Interviewer: A tyrosine stands out on the helix at this site, beside a run of small hydrophobic residues. It belongs to a putative pterin-4-alpha-carbinolamine dehydratase from Actinomycetes.

The target is: MRTVPVPLSDSEIERRLRELPSWSRVDDEITKTFSIRYHGGVALIVHVADVERRIGHYADIDLRWDSIRFGITTHDAGHRITAADFDPGSVDIDDCAAFYQTDRRS

The starting minibinder is: QLEPLSRRELLKALAKIIEEAIEAFSGKKPSEEYEITFTNNNDDDGEEVVLTIRIEPGPDGSFKIIIYVNGEFIVSFITKQ

Predicted starting complex, target first:
């Protein structure tokens, strides 16, 4: 615990979100909902968790019959959006979801 | 990559087991714990993988699914039926 993520300002969050146009901010989460059938949603959760071992640490996941919502926030920072929520070394959820929505990707 | 099968087989098995647990839980008690152990190999001396699936009551009538592999928390998610 020597490095504690620092909450980002509203303007910094908006600047970073410009590079993620399909994601939006709701309160203290950056979030996206994917249209995917339930079985694919379960598979996606497992896949993301395998590739990104910290997904349970950062993601609030809500799985429904025809959709799945990921809400990314830093739980250990009191549910604030930090630079870690934009970490380019983490799993790209968009890339994983594309595999289950359109199986013509890689 | 001649041996992606063990990891890929684990992921497929995990997803299927999670779906089956959710279906078995449907219409029953909202609080249940399941522990499932399987060995990821073709022989007795293969790697052991312990899968633990907890199903707990969630907020507003949802369910919380919590997944551990070999005792390590992996992921949780909320789902509604």
């Amino acid at each position: 615990m020597r490095t504690v993520p620092v909450p980002l300002s509203d303007s910094e969050i908006e600047r970073r979100l410009r590079e993620l146009p399909s994601w939006s901010r709701v309160d203290d989460e950056i979030t996206k909902t994917f249209s995917i059938r339930y079985h694919g949603g379960v598979a996606l959760i497992v896949h993301v968790a395998d590739v990104e071992r910290r997904i349970g640490h950062y993601a609030d996941i809500d799985l429904r019959w025809d959709s799945i919502r990921f809400g990314i926030t830093t739980h250990d920072a009191g549910h604030r959006i930090t630079a870690a929520d934009f970490d380019p070394g983490s799993v790209d959820i968009d890339d994983c979801a594309a595999f289950y929505q359109t199986d013509r990707r890689s | 990559q001649l041996e992606p099968l063990s990891r890929r087989e684990l992921l497929k098995a995990l997803a299927k087991i999670i779906e089956e647990a959710i279906e078995a839980f449907s219409g029953k008690k909202p609080s249940e714990e399941y522990e499932i152990t399987f060995t990821n190999n073709n022989d007795d001396d293969g790697e052991e993988v312990v899968l633990t699936i907890r199903i707990e009551p969630g907020p507003d009538g949802s369910f919380k699914i919590i997944i551990y592999v070999n005792g390590e928390f992996i992921v949780s998610f909320i789902t509604k039926q």

How do they meet?

Designer: All structures and binding outcomes here are computed, not measured. The binder's first helix lies along the target's H39, V42, V46 and D50. Its fourth strand pairs with the target strand at I61 and L63 and reaches that tyrosine, Y38.

Interviewer: What does I74F+T79V do?

Designer: Predicted affinity rises, and this becomes the best design so far. I74 only grazes the target, whereas F74 rests against its V46, A49, D50 and R53. V79 gives up threonine's hydrogen bonds to the target's Y38 and L63, while the binder's I22 now meets Y38. The ring's wider coverage plausibly explains the gain, though neither mutation is isolated.

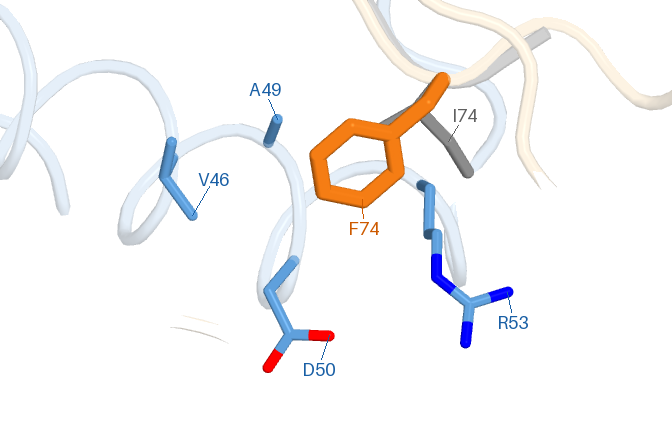
I74F beside the target's V46, A49, D50 and R53, with the old side chain gray, the new one orange and target residues blue. The close-ups each come from a single predicted structure, whose polar contacts are dashed; the text goes by what most predictions agree on, which may be fewer bonds.

Interviewer: And E19L+V75M+S76I+Q81E?

Designer: The modelled interface deteriorates sharply, with no reliable pose. E19 had hydrogen-bonded to the target's H39, and V75 sat against its I45 and A49; the other two positions hardly touched. Methionine may be too long for valine's spot.

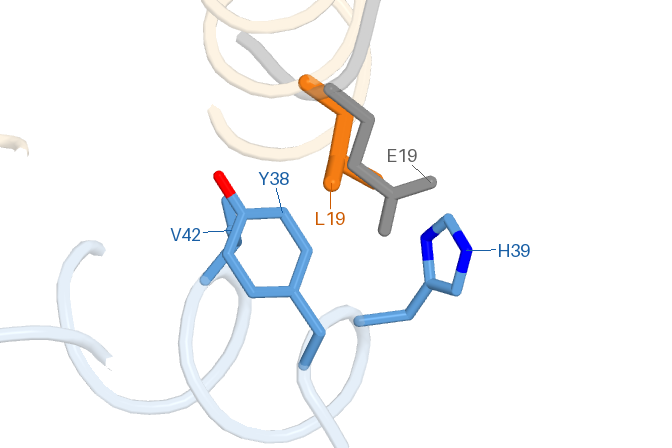
E19L with the target's Y38, H39 and V42.

Interviewer: What about R7M+E19K+F77M+I78P?

Designer: That is predicted to be severely damaging, and the binder cannot be placed with confidence. It removes R7's salt bridge to the target's D50 and the F77 ring from its I45, I61 and L63. Proline also lacks the backbone NH used in strand pairing, a likely problem at 78.

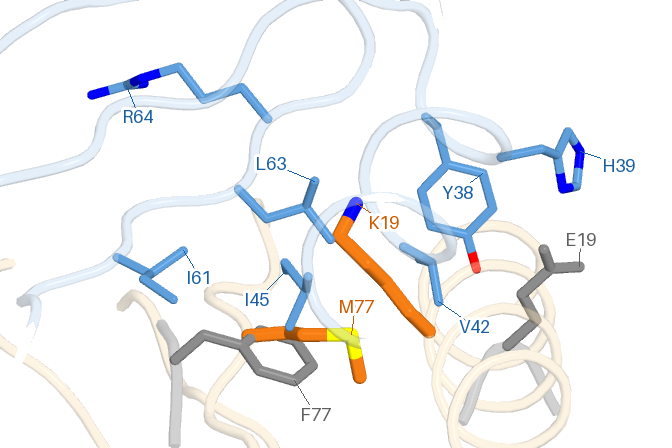
E19K and F77M, laid onto the earlier design's pose, near the target's Y38, H39, V42, I45, I61 and L63.

Interviewer: How does R8E+E19I fare?

Designer: It is predicted to be neutral, so it is not kept. Position 8 has no lasting target contact either way. I19 covers the target's Y38, H39 and V42 as glutamate did, without the hydrogen bonds, which suggests those are dispensable.

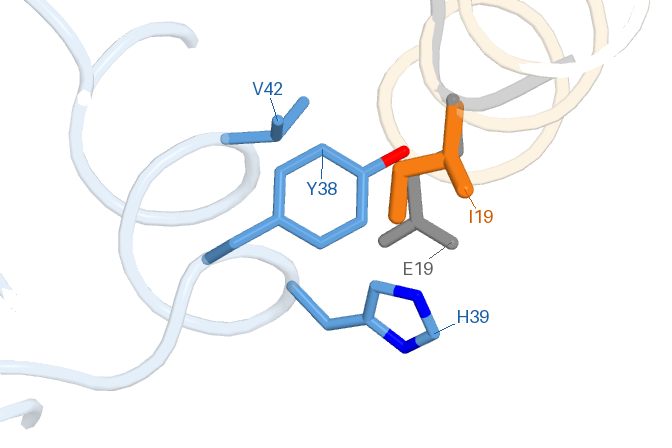
E19I against the target's Y38, H39 and V42.

Interviewer: And L11F+I22Y+V75Q+F77W?

Designer: Predicted affinity falls steeply, and no trustworthy pose emerges. Three side chains grow where they already touched the target: L11 at V46 and D50, I22 at Y38, and F77 at I45, I61 and L63. Glutamine also brings a polar group to the target's I45 and A49. Crowding or that mismatch could be responsible.

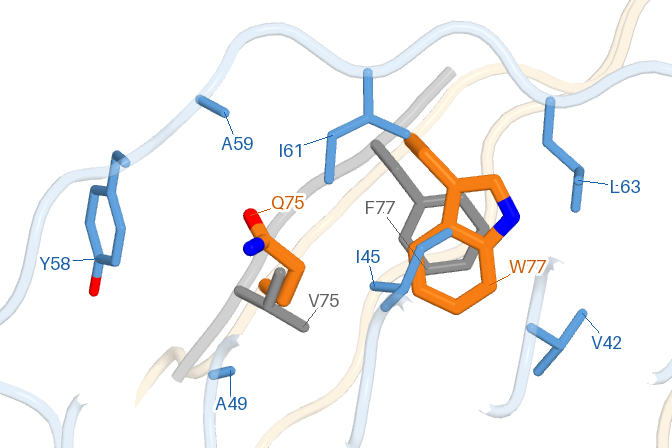
F77W and V75Q near the target's I45, A49, I61 and L63.

Interviewer: What happens with E19I+I36F+I78T+K80R?

Designer: This variant is expected to enhance affinity and becomes the best design so far. R80 keeps lysine's contacts and adds a salt bridge to the target's D62, despite the positive R64 nearby. T78 preserves the strand pairing, I19 lies on the target's H39 and V42, and F36 makes no steady contact. The salt bridge is a plausible contributor, but shares the result with three other changes.

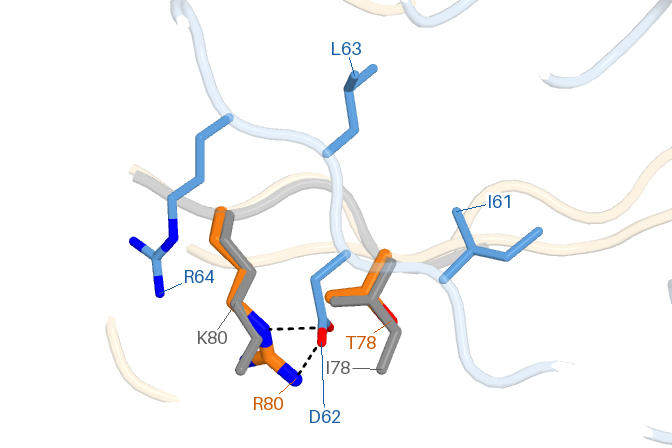
K80R and I78T along the target's I61, D62, L63 and R64.

Interviewer: What about E23L+R80K?

Designer: Predicted affinity falls. E23 had hydrogen-bonded to the target's Y38 and H39, and leucine loses touch with both. K80 keeps its backbone bond to the target's L63 but drops the D62 salt bridge. Either polar loss could matter.

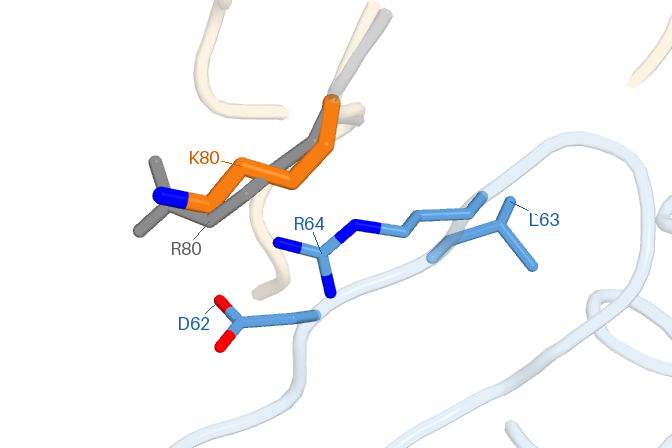
R80K beside the target's D62, L63 and R64.

Interviewer: And I19L+F74W?

Designer: The pair is predicted to be tolerated, with no gain, so it is set aside. L19 covers the target's H39 and V42 and adds Y38, while the binder's E23 loses Y38. W74 stays on the target's V46 and A49, trading D50 contact for a hydrogen bond to the A49 backbone. Either aromatic ring seems to suit this surface.

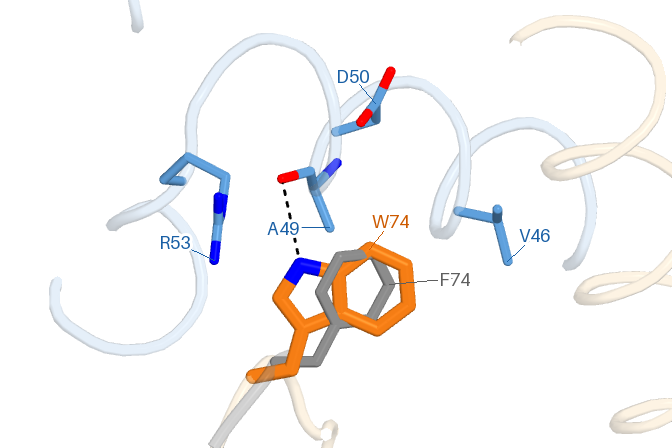
F74W with the target's V46, A49, D50 and R53.

Interviewer: How about L11Q+I19V+F74G+R80E?

Designer: It is predicted to be strongly deleterious, leaving the pose uncertain. Glycine removes the ring from the target's V46, A49 and D50, and glutamate puts a negative charge where arginine paired with its D62. Hydrophobic bulk at 11 and 19 shrinks too, so several losses probably add up.

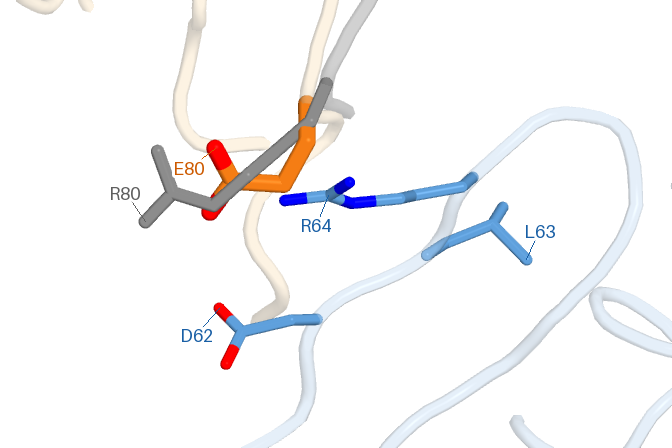
R80E near the target's D62, L63 and R64.

Interviewer: And R7L+I19T+F74L+R80H?

Designer: The modelled interface deteriorates greatly. Both salt bridges go: L7 only brushes the target's D50, and H80 offers its D62 a hydrogen bond instead. L74 holds just A49 on the target, and T19 leaves V42 for Y38. Charge pairing and hydrophobic cover appear to weaken together.

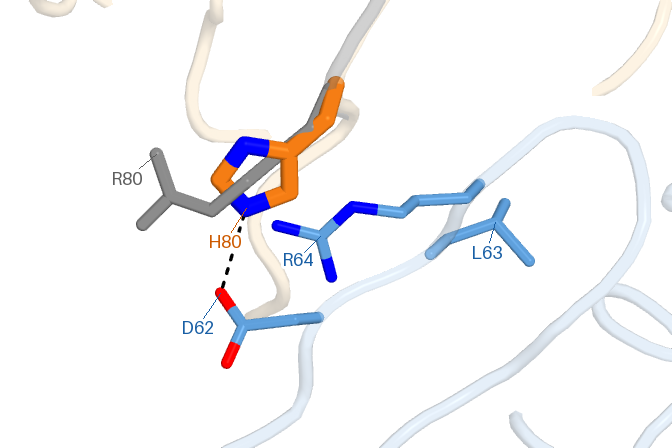
R80H beside the target's D62, L63 and R64.

Interviewer: What does R7Q+I18M+V75R+V79G do?

Designer: It is expected to reduce affinity drastically, and no dependable pose remains. Arginine brings a long, charged chain to where valine met the target's I45 and A49. R7's charge pairing with the target's D50 is removed, I18's fit on V42 is altered, and glycine may loosen the binder's strand. Their shares cannot be separated.

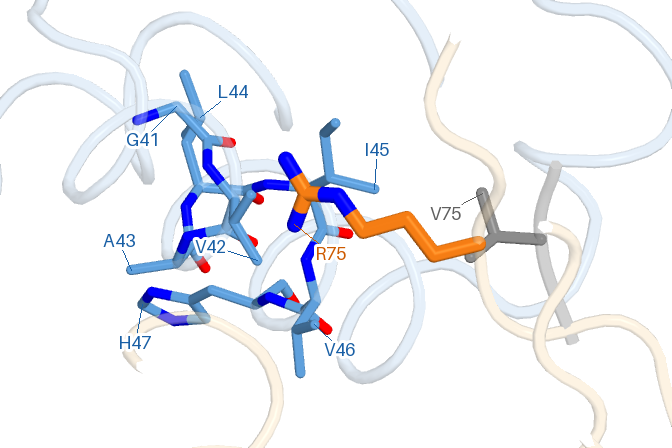
V75R, laid onto the earlier design's pose, by the target's V42, I45 and V46.

Interviewer: And L11Q+K16E+I22L+F63L?

Designer: That is predicted to be deleterious. Q11 still touches the target's V46, adds H47 and hydrogen-bonds to D50. But L22 scarcely reaches the target's Y38, where isoleucine covered both Y38 and W65, and the binder's E23 loses Y38 too. Binder positions 16 and 63 have no steady target contact. Poorer cover of the aromatic residues may be the cost.

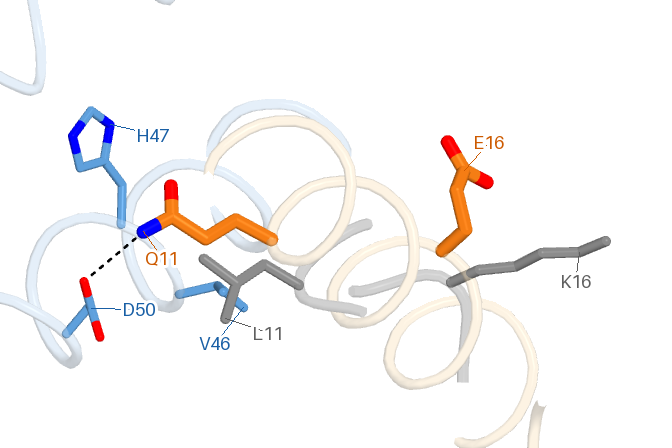
L11Q and K16E, with the target's V46, H47 and D50.

Interviewer: What about A15G+I18V+S76A+R80Q?

Designer: Predicted affinity drops. Q80 hydrogen-bonds to the target's D62 but cannot form a salt bridge. V18 still meets the target's V42, and positions 15 and 76 remain marginal contacts. The lost charge pair may matter, as may glycine's tendency to destabilize a helix.

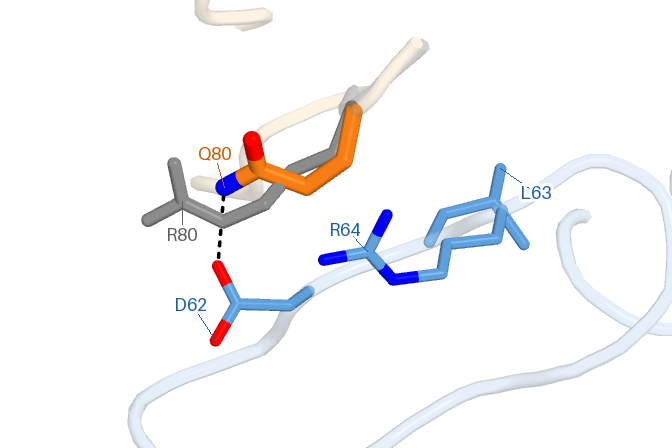
R80Q with the target's D62, L63 and R64.

Interviewer: How does A15N+I19E+F73S+F74L fare?

Designer: It is predicted to be highly damaging, and the pose shifts. S73 loses the ring's contact with the target's G56 and H57, while L74 leaves its V46 and D50. N15 meets the target's V42 as E19 moves off it. The neighboring rings may help hold the binder in position.

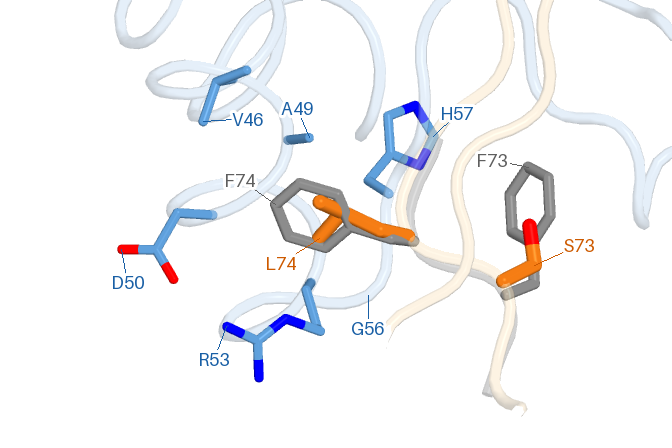
F74L and F73S near the target's V46, A49, D50, R53, G56 and H57.

Interviewer: And E23M+F77I?

Designer: The modelled interface deteriorates. M23, like leucine earlier, fails to keep contact with the target's Y38 and H39. I77 retains the target's I45 and L63 but misses I61, and the binder's V75 slips off I45. Lost hydrogen bonds and looser packing are both candidates.

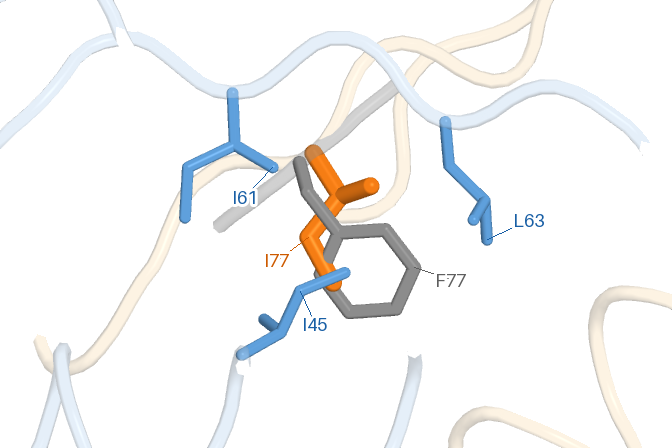
F77I among the target's I45, I61 and L63.

Interviewer: What happens with L11E+R80Q?

Designer: This is expected to reduce affinity. E11 gains hydrogen bonds to the target's H47 and Y100 but leaves D50, perhaps repelled by its charge. Q80 again forfeits the D62 salt bridge, and the binder's E23 loses the target's Y38. The new bonds apparently do not compensate.

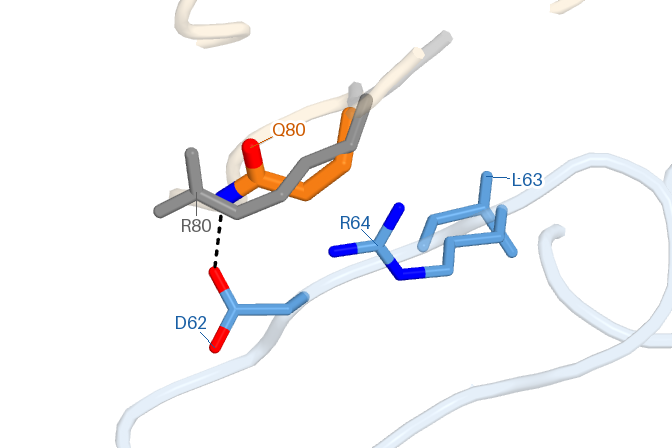
R80Q next to the target's D62, L63 and R64.

Interviewer: And I18V+S26G?

Designer: Predicted affinity declines. V18 still touches the target's V42, though with one carbon fewer, and G26 loses serine's contact with its W65. Thinner packing or a more flexible binder helix could explain it.

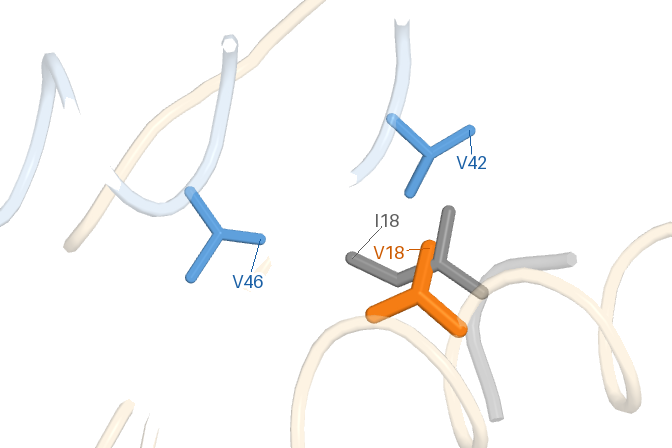
I18V near the target's V42 and V46.

Interviewer: Which design comes out best overall?

Designer: The one combining I74F+T79V with E19I+I36F+I78T+K80R. It has a confidently modelled interface and higher predicted affinity than the start.

Its sequence is: QLEPLSRRELLKALAKIIIEAIEAFSGKKPSEEYEFTFTNNNDDDGEEVVLTIRIEPGPDGSFKIIIYVNGEFFVSFTVRQ

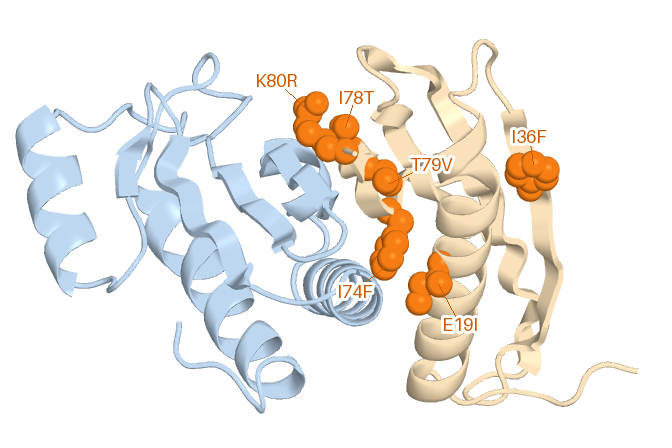
The final complex, with the target pale blue, the binder pale orange and side chains that differ from the start as orange spheres.

Interviewer: So what does this target want from a binder?

Designer: The predictions favor hydrophobic cover of its helix, although every variant changes several residues, so individual preferences are inferred. On the binder's helix, that means L11 and L14 on the target's V46, I18 and isoleucine or leucine at 19 on V42, and I22 on Y38 and W65. On the binder's strand, they favor F73 over the target's G56 and H57, an aromatic ring at 74 over V46 and A49, a compact V75, and F77 among I45, I61 and L63.

Around that core, they favor binder arginines at 7 and 80 for the target's D50 and D62, E23 for its Y38 and H39, and intact backbone pairing at 78 and 80. They disfavor long or polar side chains at 75, proline in the pairing strand, glycine at contact positions, and giving up the rings or salt bridges.